Student: The target is acylphosphatase, with this sequence: MNDNGEKRKALRLHGRVQGVGFRWWAQRQGERLQLRGFVRNCPDGTVEIAFAGPAAGVDEMSRLLQDGPRTARVDRVESLPEPDSLPDSFRIGGP

The starting antibody Fv is: VH: QVQLVQSGAEVKKPGASVKVSCKASGYTFTIYFMHWVRQAPGQGLEWMGYINPLSGEAKYNEKFKGKATMTSDTSASTAYMELSSLRSDDTAVYYCAREASIISFYFGYWGQGTTVTVSS VL: DIVMTQSPSTLSASVGDRVTITCKASQSFDLVLAWYQQKPGKAPKLLISDADILESGVPSRFSGSGSGTEFTLTISSLQPDDFATYFCQQYVDPPLTFGQGTKLEIK

This is the structural model for those sequences.
Amino acid sequence: MNDNGEKRKALRLHGRVQGVGFRWWAQRQGERLQLRGFVRNCPDGTVEIAFAGPAAGVDEMSRLLQDGPRTARVDRVESLPEPDSLPDSFRIGGP
Amino acid sequence: QVQLVQSGAEVKKPGASVKVSCKASGYTFTIYFMHWVRQAPGQGLEWMGYINPLSGEAKYNEKFKGKATMTSDTSASTAYMELSSLRSDDTAVYYCAREASIISFYFGYWGQGTTVTVSS
Amino acid sequence: DIVMTQSPSTLSASVGDRVTITCKASQSFDLVLAWYQQKPGKAPKLLISDADILESGVPSRFSGSGSGTEFTLTISSLQPDDFATYFCQQYVDPPLTFGQGTKLEIK
């Protein structure tokens, strides 16, 4: 059950974040940064993302998510409770 | 300057396999994903998947799972794509393509293409 | 999968003409669309990213526009070097998909 020094984050992103390639961009960054987790569109127009991995990778992902891809506009980043478990890879869709 | 140089044309019989190489230069090979795109004769472009050279992990278009295997050799700055159990409808030009940037999935750099011909 | 449908499939035009190529998407999205030029026997060349951003070194006679389900590539004054096949590509969600291509031929 332990993550062997993994850092974790879960966030909800508000703004123009759906229909702008956000989830694919997030998957690309998650894979590049050696993170596992998920990103999904929510019915209320927000994006939920949760990720775990090396502390440097988690910190960089958190920084990137302040802006998202060029095609998005991130107006607010809301912290969510850390998830109990995450997928073994970074994928689009819920847990 | 970024260059992607692919292996030469291949002629194969049905049931054989082929391994296409893509040697990269002019950038740090492990920073960018390498994608593979095919183009059947007279047809459009079809995305096949990518390899992350840093981790060795590949992701595939569902259409090509079981057909294509993507690998890389970091010490040679070379990506590979192997096609198995070749059929005549696998006849196409196969391109390797690198992302324009690490934040996008569109392709600023392309190999010259490798023609694979499968004749019965 | 998001299906990208280009029109026309073939377009005949003369040097100096203004031409427009259309790409329709099976699902609505904004911005995450690229355009490529391909000449016979050559790899595609990136022209436009994010629907309307001209790539470095691409002539200003090329422009892109559109949103939702319809995107266009416009060449304001066609030059001899522009006779080629053009493809759009979406990068909204996997799998990446391309339009079937539009062949631009000299009249």

Every structure and outcome here is a computed prediction, and nothing comes from measurement.

Numbering each chain sequentially, how does heavy-chain F33Y + light-chain L31W + light-chain P95A look for binding?

Tutor: Poor; predicted binding deteriorates. Originally, heavy-chain Phe33 rests against target Arg28 and Glu31, light-chain Leu31 meets target Thr71, and light-chain Pro95 grazes target Trp24. The mutant cannot be placed reliably, so its contacts offer no explanation. The starting design remains the baseline.

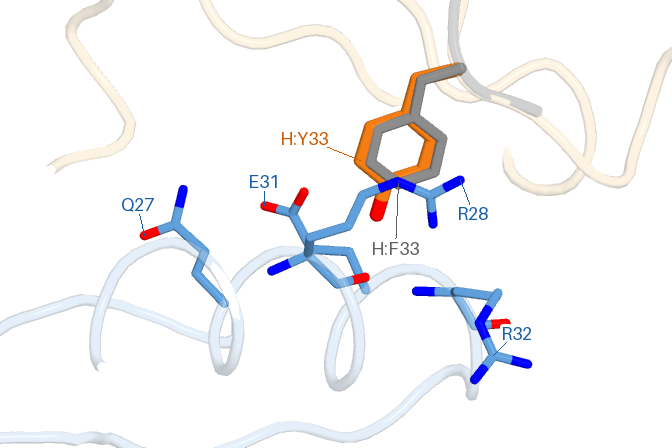
Heavy-chain F33Y, overlaid on the earlier pose, with the old side chain gray, the new one orange, and target Gln27, Arg28, Glu31 and Arg32 blue. Dashes in these pictures mark polar contacts in a single prediction; the description keeps to bonds found in a majority of the models.

Student: What verdict would you give heavy-chain K59P + light-chain D50E + light-chain P94L?

Tutor: Unfavourable; modelled binding goes down. In the baseline, which we keep, salt bridges join heavy-chain Lys59 to target Glu31 and light-chain Asp50 to target Arg70, while light-chain Pro94 lies against target Trp24 and Ile92. Proline cannot supply lysine's charge, but the mutant's pose is uncertain and no single replacement can be blamed.

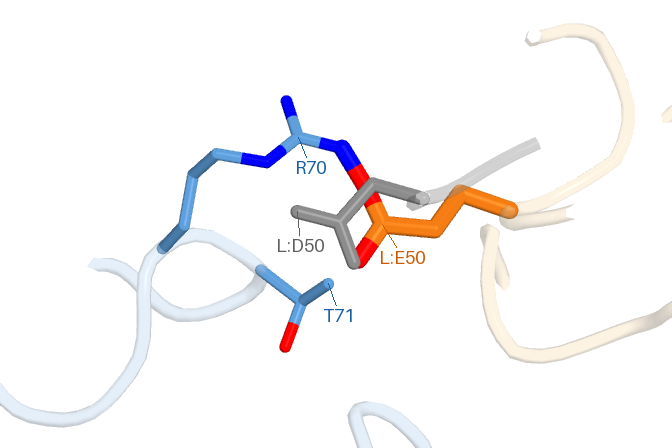
Light-chain D50E with target Arg70 and Thr71.

Student: Tell me what heavy-chain I102P + heavy-chain F105V + light-chain V92N does to affinity.

Tutor: Raises it, by prediction, and this becomes the baseline. Light-chain Val92 only brushes target Gly21 and Trp24, whereas asparagine's amide hydrogen-bonds to the Gly21 backbone. In heavy-chain CDR3, Pro102 gives up isoleucine's packing on target Arg28 and Arg32 and its backbone bond to target Gln29. Heavy-chain Val105 keeps target Arg28 but loses Trp24, and heavy-chain Tyr50 gains contact with that arginine. The new hydrogen bond may help, though its effect is not isolated.

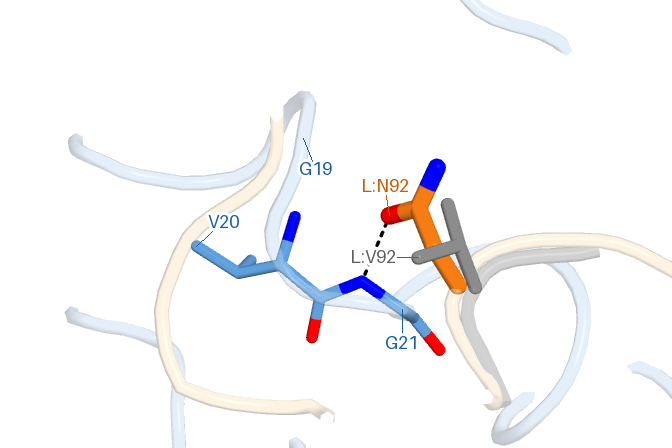
Light-chain V92N with target Gly19, Val20 and Gly21.

Student: How does light-chain D93E look for binding?

Tutor: Unremarkable, with predicted binding about the same. Either acid at this CDR3 position forms a salt bridge with target Arg23, so the extra length seems to add little. The baseline stays.

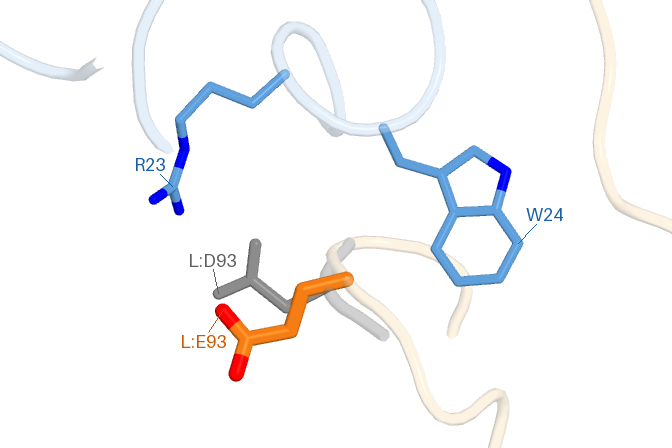
Light-chain D93E with target Arg23 and Trp24.

Student: What is your verdict on light-chain F29L + D30K + D52Y?

Tutor: Unfavourable; computed binding falls, so we drop it. In the baseline, light-chain Phe29 skims target Gly19, light-chain Asp30 bonds to that glycine backbone to backbone, and light-chain Asp52 has no lasting contact. A more positive binder might suit this arginine-rich site poorly, but there is no dependable pose to support that inference.

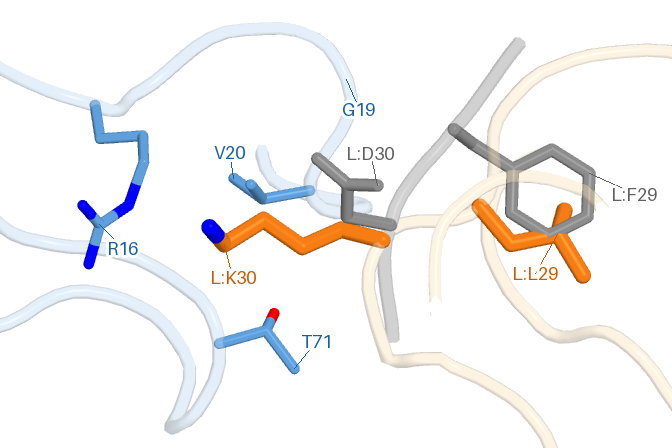
Light-chain D30K + F29L with target Arg16, Gly19, Val20 and Thr71.

Student: Tell me what heavy-chain I103Y does to affinity.

Tutor: Raises it in the model. This CDR3 isoleucine hardly reaches target Trp25 and Gln29, whereas tyrosine settles against Gln29. The broader side chain probably covers this part of the helix better. The replacement joins the baseline.

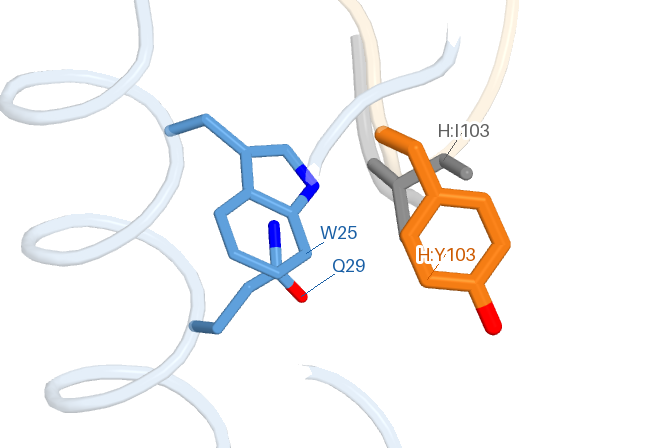
Heavy-chain I103Y with target Trp25 and Gln29.

Student: How does heavy-chain F33E + heavy-chain Y50K + light-chain D30H look?

Tutor: Poor; predicted binding weakens, and the baseline holds. Heavy-chain Glu33 keeps phenylalanine's contact with target Arg28 and adds a salt bridge, but sits near the like charge of target Glu31. Heavy-chain Lys50 trades tyrosine's hydrogen bond to that glutamate for a salt bridge and meets target Trp24. Light-chain His30 retains the backbone bond to target Gly19, adding a hydrogen bond to target Arg16 and packing there and on Val20.

Other contacts form, but heavy-chain Ser104 and Val105 lose their hold on target Arg28. Burying charges in place of aromatic rings may cost more than the salt bridges repay.

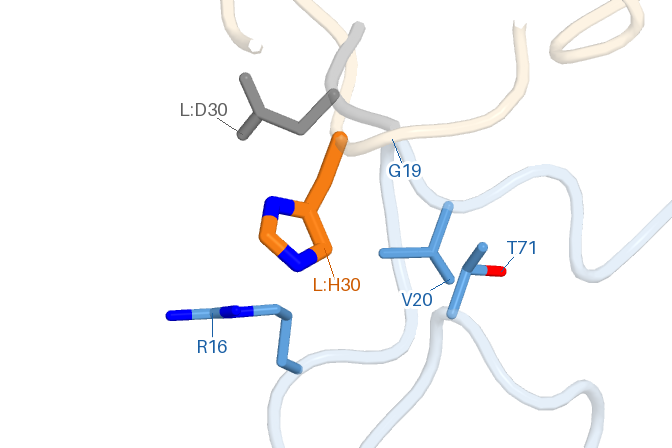
Light-chain D30H with target Arg16, Gly19, Val20 and Thr71.

Student: What verdict would you give heavy-chain F33E + heavy-chain N52Q + light-chain N92S?

Tutor: Very unfavourable; expected binding drops sharply. In the baseline, which stays, heavy-chain Phe33 leans on target Arg28, heavy-chain Asn52 grazes target Glu31 and Arg32, and light-chain Asn92 contacts target Gly19 and bonds to the Gly21 backbone. Serine may be too short for that bond, and F33E again appears in a weaker mutant, but without a trustworthy pose both are only suspects.

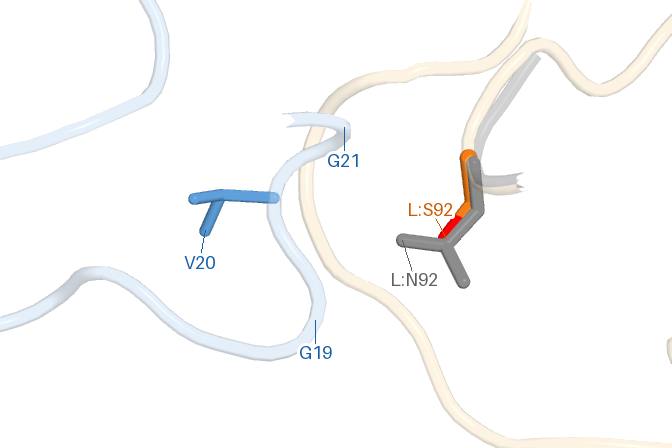
Light-chain N92S with target Gly19, Val20 and Gly21.

Student: Tell me what heavy-chain Y50V + heavy-chain P102A + light-chain L96I does to affinity.

Tutor: Lowers it, by prediction, so none is kept. Heavy-chain Val50 has no hydroxyl to bond with target Glu31 and loses steady contact, while heavy-chain Trp47 comes away from target Trp24. Heavy-chain Ala102 touches the helix only lightly, as proline does, and light-chain Ile96 preserves leucine's contact with target Trp24. Losing the tyrosine is the likeliest cause, though unproven.

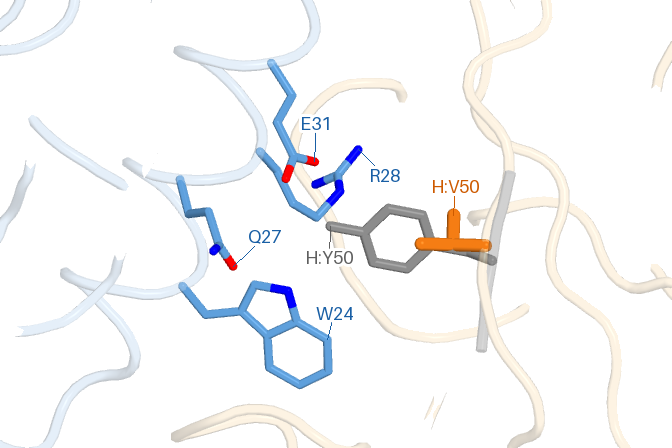
Heavy-chain Y50V with target Trp24, Gln27, Arg28 and Glu31.

Student: How does heavy-chain S104Q look for binding?

Tutor: Unremarkable, with modelled binding essentially unchanged. Serine's backbone bond to target Arg28 gives way to faint contacts with target Arg28 and Arg70, while heavy-chain Phe33 gains packing on target Glu31. These shifts may cancel. The baseline keeps serine.

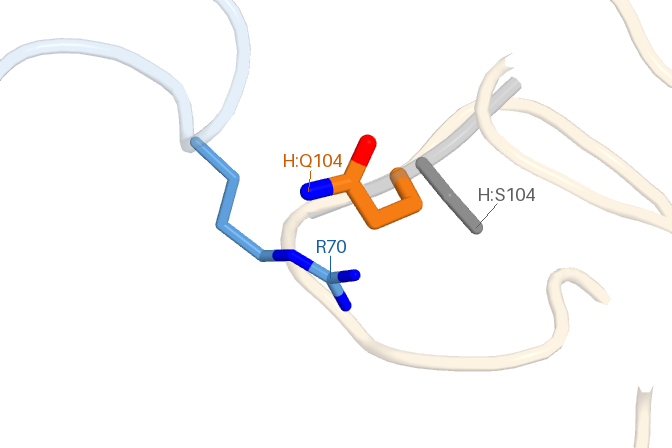
Heavy-chain S104Q with target Arg70.

Student: Your verdict on heavy-chain Y32H + heavy-chain S104K + light-chain P94G?

Tutor: Very favourable; predicted binding rises greatly, making this the baseline. Heavy-chain position 32 has no steady contact before or after, and heavy-chain Lys104 loses the backbone bond to target Arg28. Light-chain Gly94 merely skims target Trp24, where proline presses on both it and target Ile92. Light-chain Asp93 also loses its salt bridge to target Arg23.

The gains lie elsewhere: heavy-chain Phe33 meets target Glu31, heavy-chain Asn52 bonds to that residue's backbone, and heavy-chain Tyr50 meets target Trp24. Perhaps the replacements together let the heavy chain seat better, since their own contacts do not explain the gain.

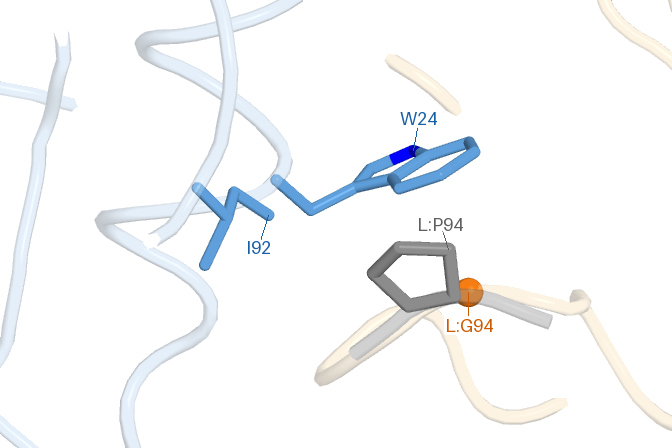
Light-chain P94G with target Trp24 and Ile92.

Student: What does heavy-chain Y103W + light-chain D50G + light-chain D93E do to affinity?

Tutor: Lowers it steeply in the model, so the baseline stands. There, heavy-chain Tyr103 makes a backbone bond to target Trp25 and rests on target Leu64. Light-chain Asp50 pairs with target Arg70 and touches Thr71, while light-chain Asp93 is peripheral. Glycine removes that salt bridge and tryptophan may be too bulky, but no reliable pose emerges to confirm either cause.

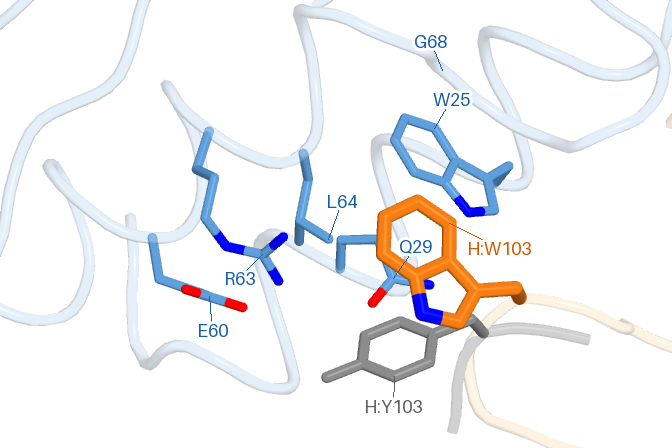
Heavy-chain Y103W with target Trp25, Gln29, Glu60, Arg63, Leu64 and Gly68.

Student: How does light-chain D93E alone look on this baseline?

Tutor: Unremarkable; predicted binding hardly moves. Aspartate brushes target Arg23, Trp24 and Ile92, and glutamate only Arg23 and Trp24. The position seems indifferent to which acid it carries, and the baseline is unchanged.

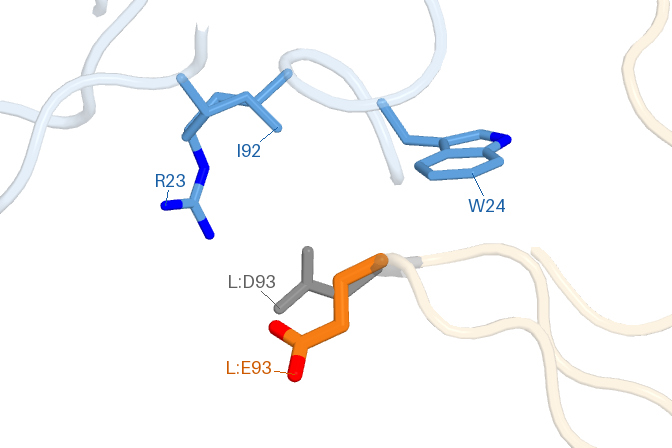
Light-chain D93E with target Arg23, Trp24 and Ile92.

Student: What verdict would you give heavy-chain E57D + heavy-chain Y103L + light-chain D93E?

Tutor: Favourable; computed binding goes up, and all three enter the baseline. Heavy-chain Leu103 keeps tyrosine's backbone bond to target Trp25 and its contact with target Leu64. Heavy-chain position 57 still lacks a steady partner, and light-chain position 93 stays marginal. Leucine against leucine is a plausible hydrophobic match, but such similar contacts leave the improvement unexplained.

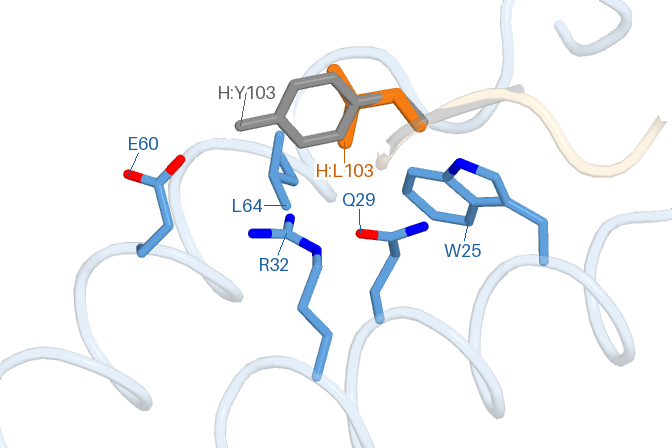
Heavy-chain Y103L with target Trp25, Gln29, Arg32, Glu60 and Leu64.

Student: Tell me what heavy-chain I31T + K104E + V105I does to affinity.

Tutor: Lowers it greatly, by prediction, so we keep the baseline. Heavy-chain Thr31 grazes target Arg32, like isoleucine. Heavy-chain Glu104 forms a salt bridge with target Arg70, which lysine scarcely reaches, and heavy-chain Ile105 adds target Arg28 to valine's contact with Trp24. However, heavy-chain Asn52 loses its bond to the target Glu31 backbone. The local gains may pull the binder out of a better overall fit.

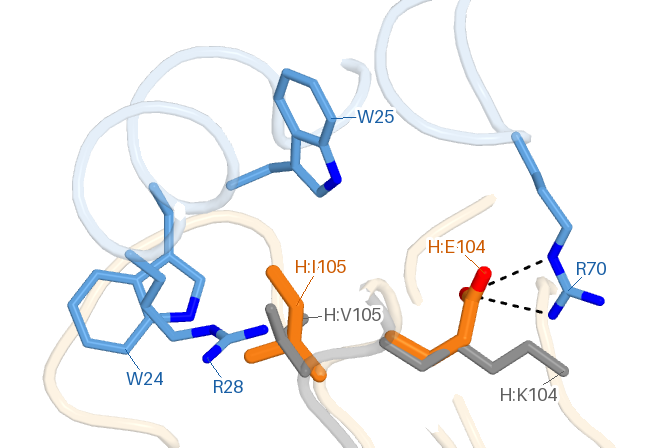
Heavy-chain V105I + K104E with target Trp24, Trp25, Arg28 and Arg70.

Student: How does heavy-chain L54D + heavy-chain K59F + light-chain L96W look?

Tutor: Very poor; modelled binding deteriorates badly, and the baseline remains. Beforehand, heavy-chain Leu54 skims target Arg32 and Gln34, heavy-chain Lys59 skims target Gln27 and Glu31, and light-chain Leu96 sits against target Trp24. Large rings could crowd that tryptophan, but the mutant's placement is too uncertain to tell.

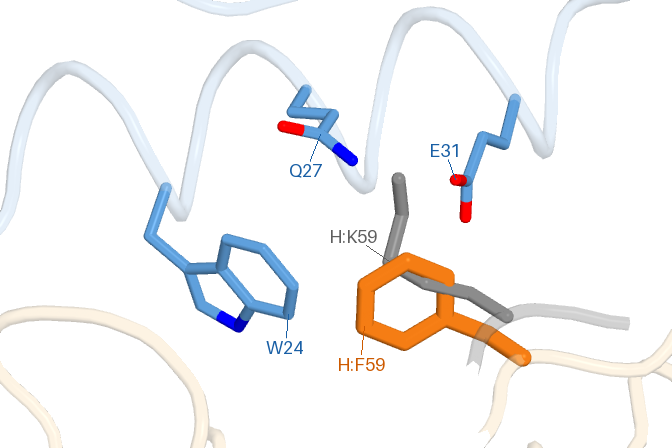
Heavy-chain K59F with target Trp24, Gln27 and Glu31.

Student: What is your verdict on light-chain F29Y + S49Q + N92T?

Tutor: Very unfavourable; predicted binding falls a long way, so it is set aside. Light-chain Tyr29 packs against target Gly19 and Val20, where phenylalanine only brushes Gly19, and light-chain position 49 stays without steady contact. But light-chain Thr92 lacks asparagine's bond to target Gly21. Also lost are the backbone bonds from light-chain Asp30 to target Gly19 and heavy-chain Leu103 to target Trp25, and heavy-chain Tyr50's packing on target Glu31. The added packing apparently cannot compensate.

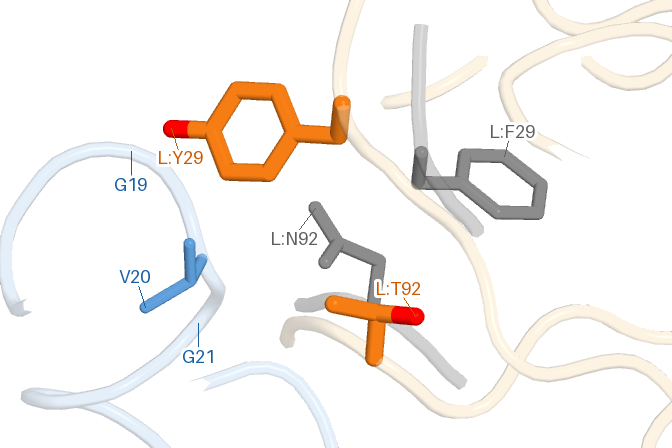
Light-chain N92T + F29Y with target Gly19, Val20 and Gly21, the old binder overlaid on the new pose.

Student: Which design is best overall?

Tutor: The current baseline, predicted to bind far better than the start, with a confidently modelled interface. It carries heavy-chain Y32H + E57D + I102P + I103L + S104K + F105V and light-chain V92N + D93E + P94G.

Its sequence is: VH: QVQLVQSGAEVKKPGASVKVSCKASGYTFTIHFMHWVRQAPGQGLEWMGYINPLSGDAKYNEKFKGKATMTSDTSASTAYMELSSLRSDDTAVYYCAREASPLKVYFGYWGQGTTVTVSS VL: DIVMTQSPSTLSASVGDRVTITCKASQSFDLVLAWYQQKPGKAPKLLISDADILESGVPSRFSGSGSGTEFTLTISSLQPDDFATYFCQQYNEGPLTFGQGTKLEIK

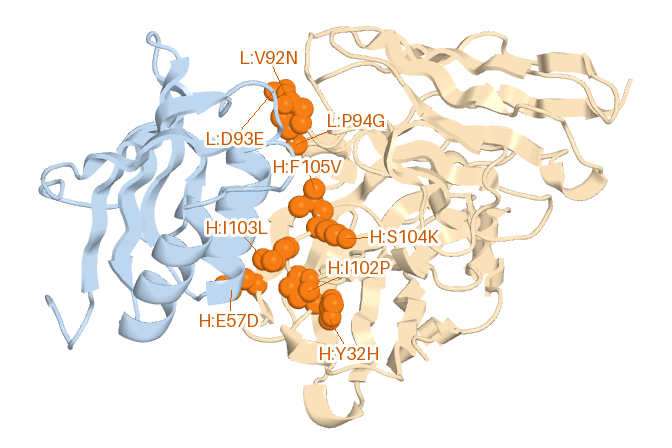
The whole final complex, with the target pale blue, the binder pale orange and side chains that differ from the start as orange spheres.

Student: What does this target want from a binder?

Tutor: The predictions favour aromatic and hydrophobic side chains around target Trp24, supplied by heavy-chain Trp47, Tyr50 and Val105 and light-chain Leu96. Along that helix, they favour a ring at heavy-chain 33 and an acid at heavy-chain 99 against target Arg28, with neutral hydrogen-bond donors, heavy-chain Tyr50 and Asn52, for target Glu31. Heavy-chain Pro102 and Leu103 add backbone bonds to target Gln29 and Trp25 and nonpolar cover for target Arg32 and Leu64.

Elsewhere, they favour light-chain Asn92 for the target Gly21 backbone, light-chain Asp30 for target Arg16 and Gly19, light-chain Asp50 for target Arg70, and aliphatic light-chain Leu31 and Val32 against target Thr71.

They discourage charged or small replacements for the contacting heavy-chain CDR1 and CDR2 aromatics, extra bulk around target Trp24, and serine or threonine at light-chain 92, though these warnings all come from combined replacements. Above all, they favour preserving the hydrogen bonds to the target's backbone over adding salt bridges or packing at their expense.